# Mutating a helical minibinder against an antibiotic biosynthesis monooxygenase

The target was an antibiotic biosynthesis monooxygenase from Caulobacteraceae: MKVIVAGSVRVQPGSLERFLPHMREMLDASRAEEGCIVYSYAEDVADPGLIRVFEVWRDRGALTAHFQTEHMAKWRALWPEFGVSERSITAYDVADERVI

The starting design was a minibinder of 94 residues: SEKKRARDVEKIIKIIDKLRKVVIKDKKMSDKKKKEIFKEFKEVKKELRELKKKLGSKYFEVILEFLARRVLIAVAGQGDQYSDLQFEIIEIFV

Modelled complex:
Amino acid sequence: MKVIVAGSVRVQPGSLERFLPHMREMLDASRAEEGCIVYSYAEDVADPGLIRVFEVWRDRGALTAHFQTEHMAKWRALWPEFGVSERSITAYDVADERVI
Amino acid sequence: SEKKRARDVEKIIKIIDKLRKVVIKDKKMSDKKKKEIFKEFKEVKKELRELKKKLGSKYFEVILEFLARRVLIAVAGQGDQYSDLQFEIIEIFV
């Protein structure tokens, strides 16, 4: 059963441009994980600094493995420096999905 | 909030205690491996208690997640009986 991880975090005003290379590195490493189907960050066009997070994992085990990676640990360690705050993230177990 | 931070520490401590009970009953795991896991759990619990004294730290979530990752790694690959408790830890950080 797939897991969707979705929500947002806030990046300190003025820090986003310096953060982008780190965000790219995290995206590349996460997308390379066996169980990663989707991994994306997007800035909200109406709210500069608000980063929309959207991830799709093959199953709970894939998400658990993601949490154990070195790139996850490195990523989270950067958050204080870049003022990442207002984390609002939810995991959803996917009961059904259809292309529309 | 500092209230949520304190609750998260206590949740992880309780999950560690539940994992310890599963390890004790694991008939396929060697005594040497069990002792290694128990040592890691003891060390992580000690660190969690120290972290609970610093609820206002800007590094709180980073340290909490590092400690949680140590618990997950300690029982990684040991069997399906650990999976639900491992995911309870993940749910704290999602």

The site lay mainly on a helical stretch of the target from R60 to P80, where the nonpolar L63, F67 and A73 sit among polar residues such as Q68 and R76. It extended to the target's strand residues V5 and A91 and its loop residue R87. The binder met this surface with helix 3, helix 4 and its C-terminal residue.

All structures and outcomes here were computed, not measured, with each effect judged by comparing predicted interfaces. Each mutant was compared with its parent, the best design up to that point, and every mutation was in the binder.

## 1. E to F at position 65

In helix 3, E65 lay against the target's F67 and R76 and formed a salt bridge with the arginine. Phenylalanine was predicted to strengthen binding greatly, and this mutant became the parent.

The ring kept both neighbors and also reached the target's M72. Nearby, the binder's F66 gained contact with target A73 and A77, and its R69 made a hydrogen bond to the backbone of target T69. Covering this nonpolar patch was probably worth more than the salt bridge.

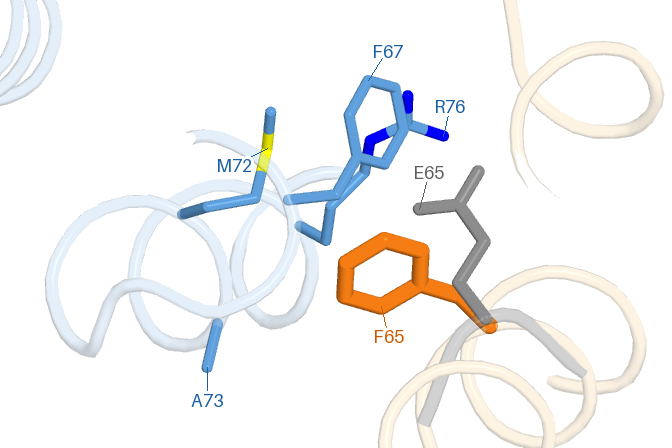
E to F at position 65, with the old side chain in gray, the new one in orange, and target F67, M72, A73 and R76 in blue. In every panel, a dashed line is a polar contact in that particular model; some don't hold up in repeat predictions, and the text doesn't count them.

## 2. I to F at position 90

I90, in helix 4, nestled among the target's L63, T64 and F67. The calculation strongly disfavored phenylalanine here, so the parent stood.

F90 still met L63 and F67 but lost T64. The binder's Q86 also left T64, and its F93 lost a backbone hydrogen bond with target R76. The ring may have been too bulky for helix 4 to sit closely.

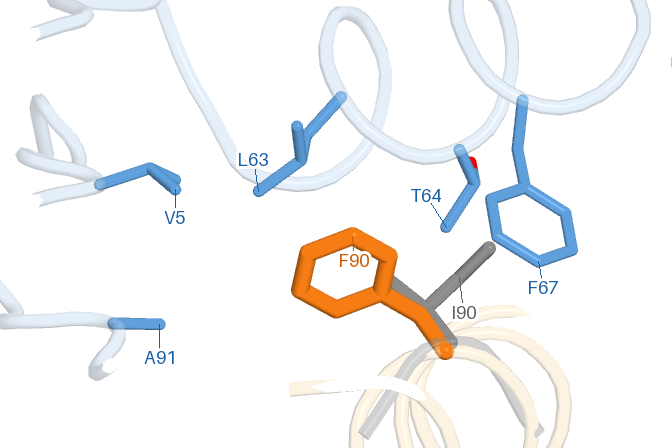
I to F at position 90, shown with target L63, T64 and F67.

## 3. R to A at position 69 and A to V at position 76

R69 in helix 3 hydrogen-bonded to the target backbone at Q68 and T69, leaned on Q68 and A73, and formed a salt bridge with E70. The binder's loop residue A76 only grazed target Q68. Together, the mutations were predicted to weaken binding severely, and neither was kept.

The binder could no longer be placed with confidence, leaving no new contacts to interpret. Loss of the arginine's polar network is a plausible cause, although this mutant did not separate the two changes.

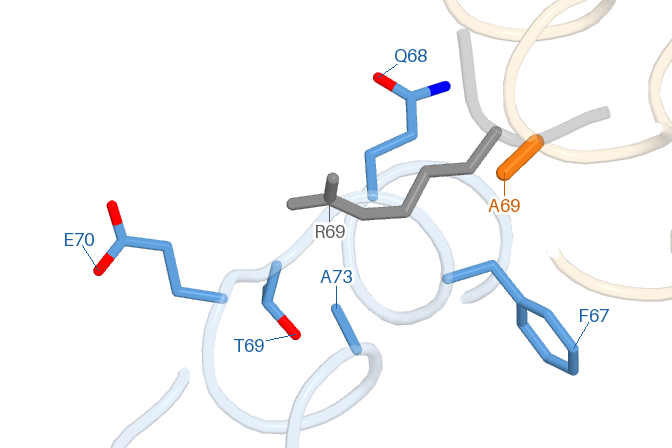
R to A at position 69, shown with target Q68, T69, E70 and A73.

## 4. R to N at position 69

This time R69, with its links to the target's backbone and E70, was changed alone. Asparagine was heavily disfavored by the calculation, and arginine stayed.

N69 merely brushed the target's F67 and Q68, while the binder's F66, I73 and Q86 each lost contact with a target neighbor. Polarity alone was apparently insufficient: asparagine can donate hydrogen bonds, but it lacks arginine's reach and positive charge.

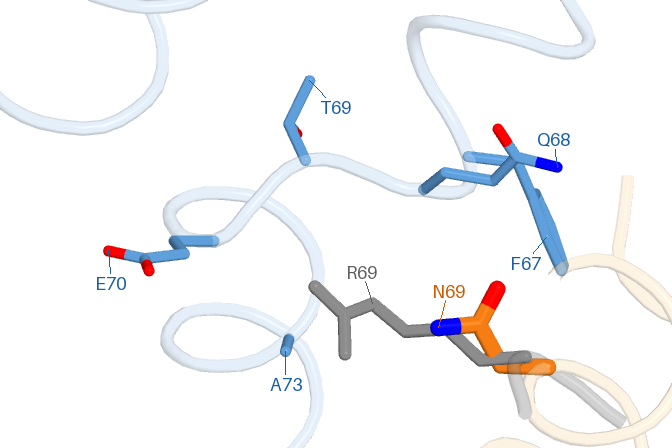
R to N at position 69, beside target F67, Q68, T69 and E70.

## 5. I to V at position 90 and V to L at position 94

I90 contacted the target's L63, T64 and F67. The terminal V94 rested on target I89, T90 and A91 and made a backbone hydrogen bond with R87. The calculation favored this pair, and both mutations were carried forward.

The smaller V90 retained all of isoleucine's partners. L94 kept the hydrogen bond, but its side chain now met the target's V5 and F67. A longer terminal side chain may have bridged the target's strand and helix, or valine may have eased the fit of helix 4. Neither mutation was tried alone, so the credit belongs to the pair.

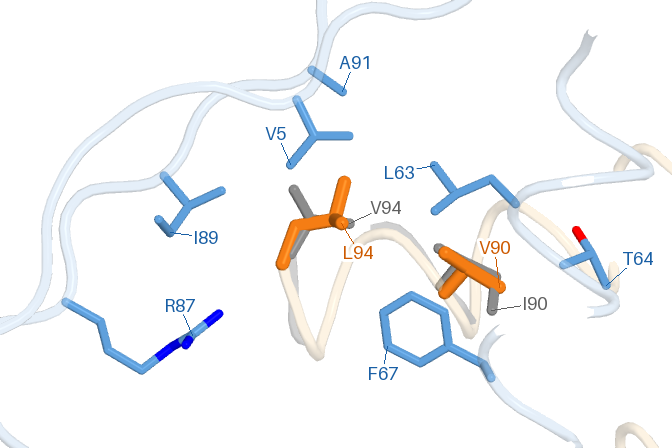
V to L at position 94 and I to V at position 90, among target V5, L63, T64, F67 and R87.

## 6. F to L at position 87

From helix 4, F87 lay across the target's R60 and L63. Leucine was predicted to weaken binding and was not adopted.

L87 held on to R60 but no longer reached L63, and the binder's L94 traded target V5 for I89. The shorter side chain probably could not span the surface that the ring had covered.

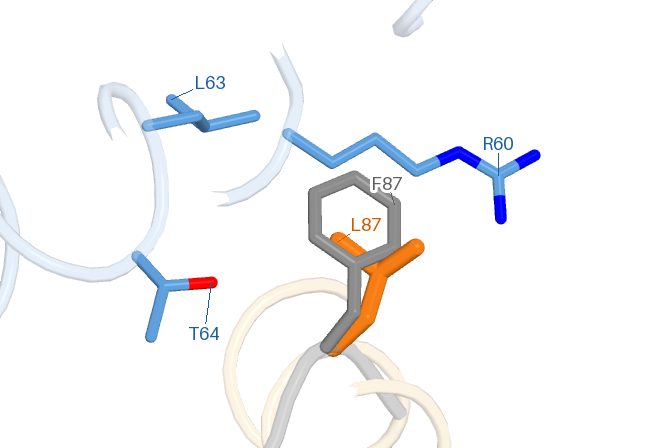
F to L at position 87, next to target R60, L63 and T64.

## 7. F to I at position 87

The same ring, spanning target R60 and L63, was next replaced by a side chain that branches close to the backbone. This mutant was also disfavored by the calculation, and F87 remained.

Like leucine, isoleucine touched only R60. The shared loss of L63 suggests that this position needed size or a flat shape as well as nonpolar character.

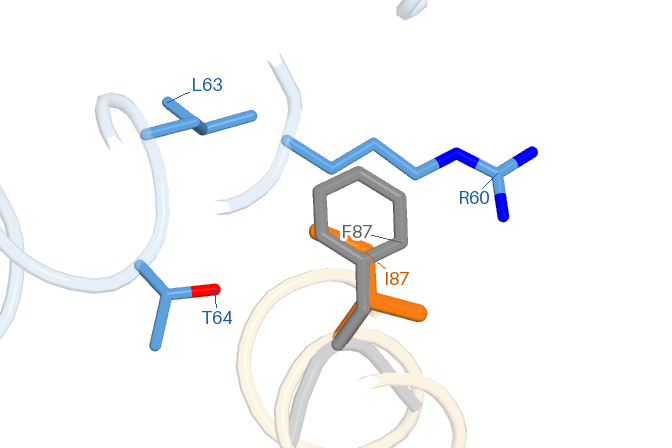
F to I at position 87, next to target R60, L63 and T64.

## 8. I to L at position 73

I73, in helix 3, rested against the target's Q68. Predicted binding was essentially unchanged with leucine, and the parent was retained.

L73 met the same glutamine, although the binder's R69 stopped leaning on it. The two isomers seemed to offer Q68 a similar surface.

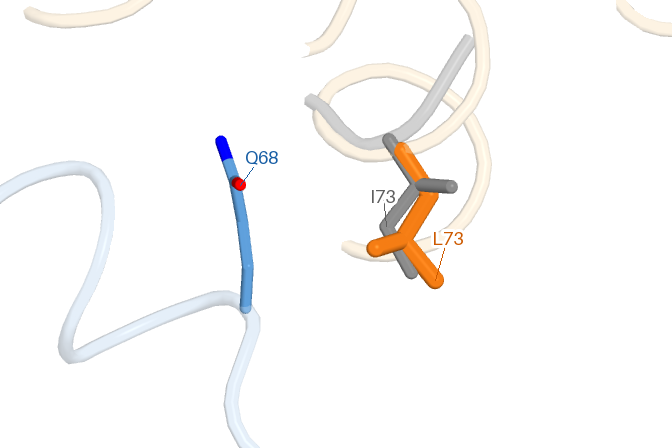
I to L at position 73, with target Q68.

## 9. A to N at position 76

The binder's A76, in the loop after helix 3, was only just within reach of target Q68. The calculation was indifferent to asparagine, so alanine stayed.

N76 made fuller contact with Q68 and hydrogen-bonded to it. Such a bond can bring little net gain when both partners could otherwise bond to water, which may have been the case here.

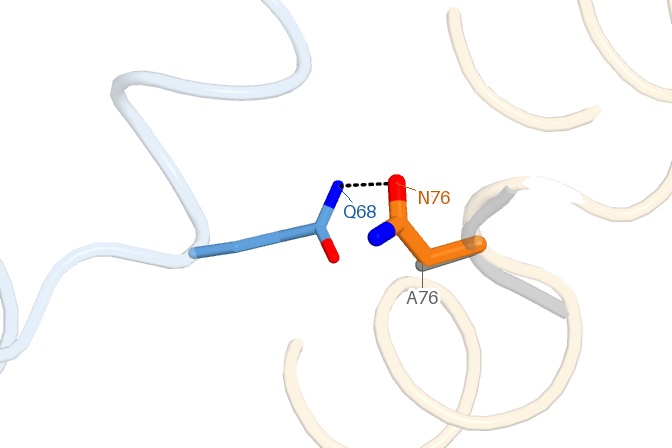
A to N at position 76, with target Q68.

## 10. L to Y at position 72 and L to R at position 94

L72 in helix 3 touched the target's Q68, while L94 sat against target V5 and F67 and made its backbone hydrogen bond with R87. Binding was predicted to weaken sharply, and both mutations were dropped.

No reliable arrangement of the complex emerged. Arginine may have been poorly accommodated among nonpolar neighbors, or tyrosine may have crowded Q68, but their effects could not be told apart.

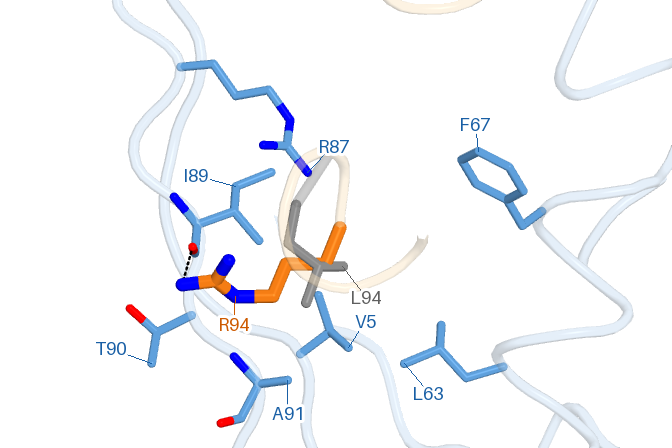
L to R at position 94, among target V5, F67, R87 and I89.

## 11. F to I at position 65

F65 covered the target's F67, M72 and R76. Isoleucine was disfavored by a wide margin in the calculation, leaving the parent in place.

I65 kept F67 and R76 but missed M72, just as the original glutamate had. The salt bridge from binder R69 to target E70 also disappeared. Phenylalanine's advantage therefore probably depended on the ring's reach and shape, beyond simply being nonpolar.

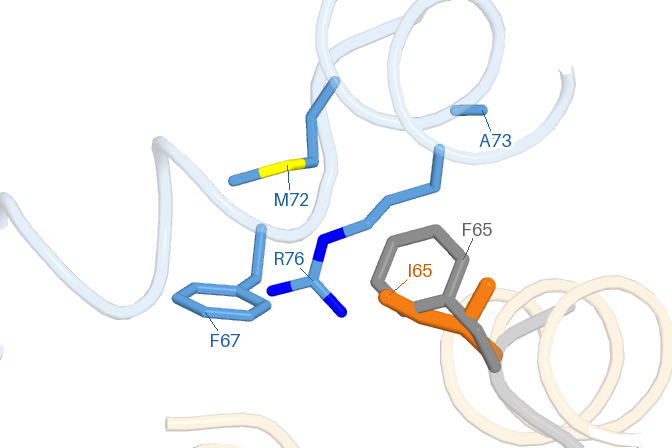
F to I at position 65, facing target F67, M72, A73 and R76.

## 12. I to H at position 73 and L to E at position 94

I73 bordered the target's Q68, and the L94 side chain contacted target V5 and F67. This combination was predicted to weaken binding greatly and was set aside.

H73 still touched Q68. E94 kept the backbone hydrogen bond and gained a salt bridge with target R76, but it left V5 and F67 and came close to the target's negatively charged E55. Lost nonpolar contact and charge repulsion offer a likely explanation, though histidine may have contributed.

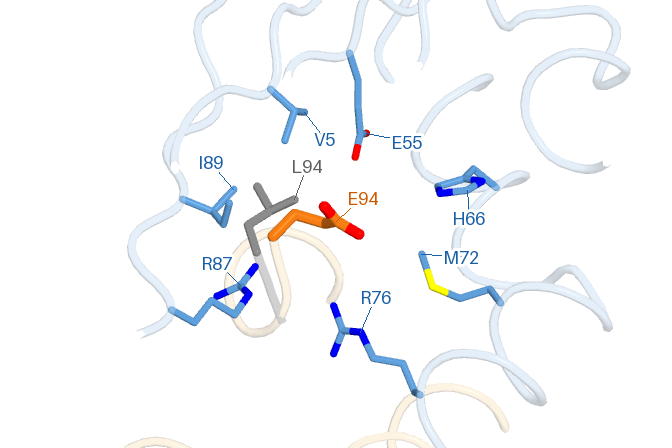
L to E at position 94, near target V5, E55, R76 and R87.

## 13. V to L at position 62

In the parent, V62 of helix 3 touched the target's P80. Leucine was neither favored nor disfavored by the calculation, and valine was kept.

L62 met target R76 and A77 instead, while the binder's F66 lost A77 and its K58 lost P80. The gains and losses seem to have canceled.

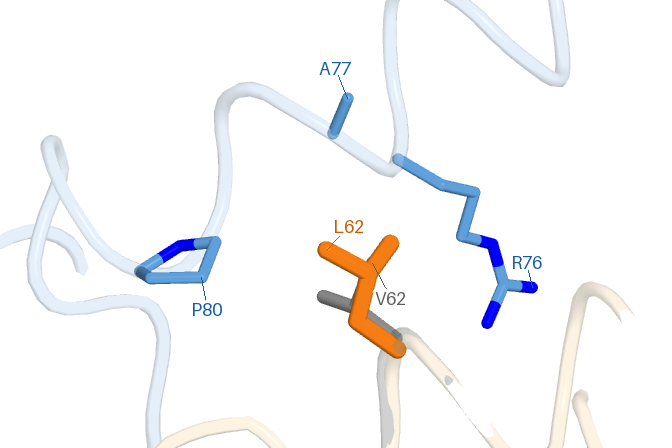
V to L at position 62, alongside target R76, A77 and P80.

## 14. F to D at position 65 and F to L at position 66

These adjacent rings in helix 3 shared a stretch of the target, with F65 on F67, M72 and R76, and F66 on A73 and A77. The calculation strongly disfavored the double mutant, so both rings stayed.

D65 formed a salt bridge with R76 but lost F67 and M72, and L66 only skimmed A73. As with glutamate at position 65, a charge pair apparently could not replace broad nonpolar contact, although the cost of each mutation here is unknown.

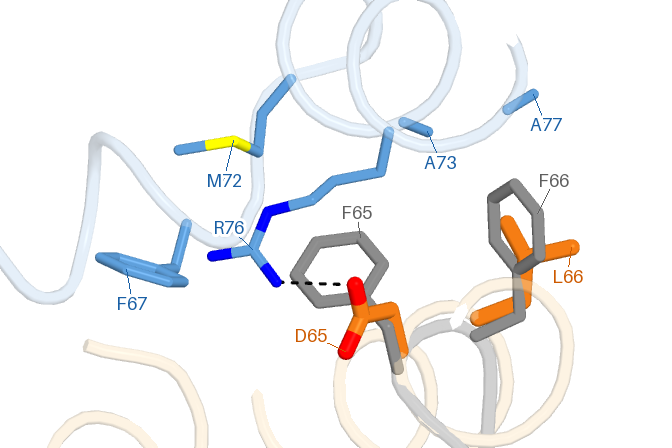
F to D at position 65 and F to L at position 66, with target F67, M72, A73, R76 and A77.

## 15. K to R at position 58 and F to G at position 87

K58, in the loop before helix 3, contacted the target's P80, and F87 covered target R60 and L63. The pair was predicted to weaken binding and was not carried forward.

R58 hydrogen-bonded to the backbone of P80, but G87 had no lasting contact with the target, and the binder's L94 lost target V5. Removal of the ring would fit the earlier results at position 87, and glycine can also destabilize a helix. The effect of R58 alone was not established.

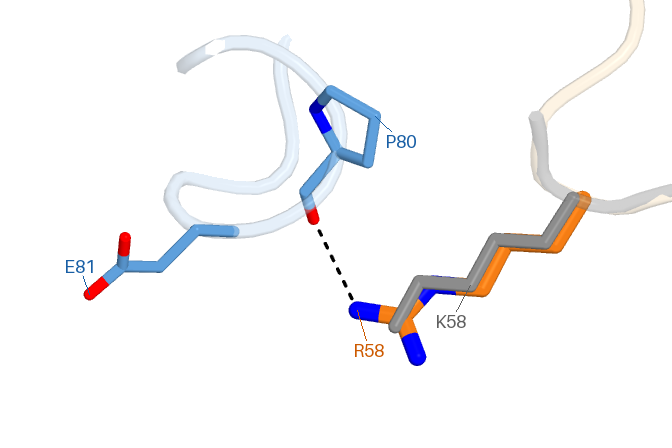
K to R at position 58, beside target P80 and E81.

## 16. F to L at position 93

F93, at the end of helix 4, touched the target's F67 and made backbone hydrogen bonds with target R76 and R87. Leucine was predicted to strengthen binding, and the mutation was kept.

L93 preserved all of these interactions, so its own contacts do not explain the gain. Elsewhere, binder F65 reached target A73, binder R69 added a hydrogen bond to the backbone of target F67, and binder L94 gained target I89, while binder K58 lost target P80. The smaller side chain may have let its neighbors settle more closely.

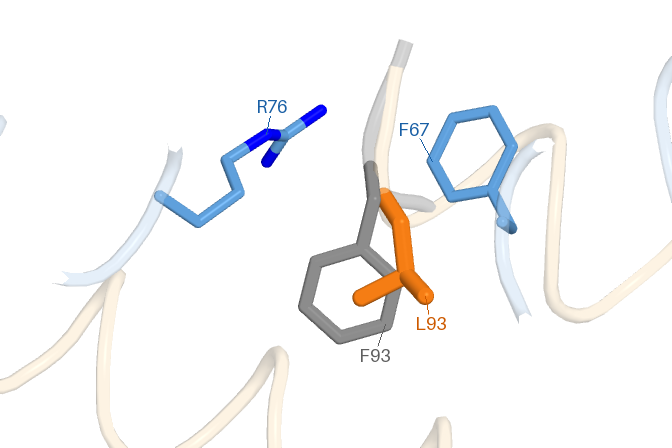
F to L at position 93, with target F67 and R76.

## The best design

Mutant 16 was the best overall and was predicted to bind much more strongly than the starting design. It carried E to F at position 65, I to V at position 90, F to L at position 93 and V to L at position 94.

Its sequence was: SEKKRARDVEKIIKIIDKLRKVVIKDKKMSDKKKKEIFKEFKEVKKELRELKKKLGSKYFEVILFFLARRVLIAVAGQGDQYSDLQFEIVEILL

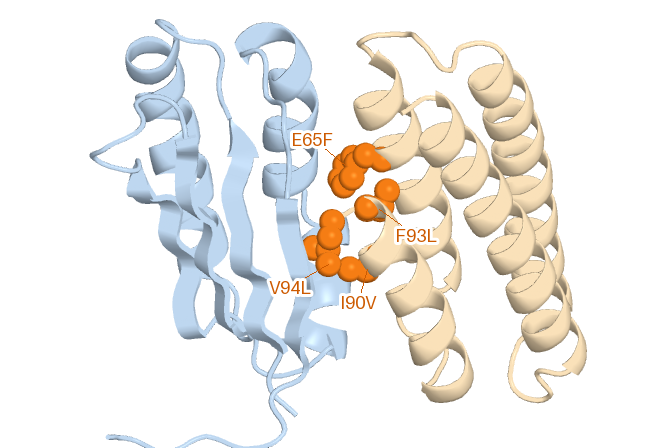
The whole final complex, with the target in pale blue, the binder in pale orange, and side chains that differ from the start as orange spheres.

## What this target wants from a binder

The predictions favored surrounding the target's F67 with well-fitted nonpolar side chains from binder positions 65, 90, 93 and 94. Position 65 did best with an aromatic ring that reached target M72, whereas positions 90 and 93 preferred aliphatic side chains to phenylalanine. Leucine at 94, favored together with valine at 90, reached the target's strands while its backbone stayed bonded to target R87.

Around this core, the calculation favored arginine at binder position 69, long enough to engage the target's backbone and E70, and phenylalanine at 87, spanning target R60 and L63. Binder positions 62, 73 and 76 tolerated the single mutations tried, without benefit.

The predictions argued against shorter side chains at 65, 69 or 87, an acid at 65, and a bulky ring at 90. Charge at 94 also looked unfavorable, though it was seen only in double mutants. No mutant that gave up nonpolar contact for a new salt bridge was favored.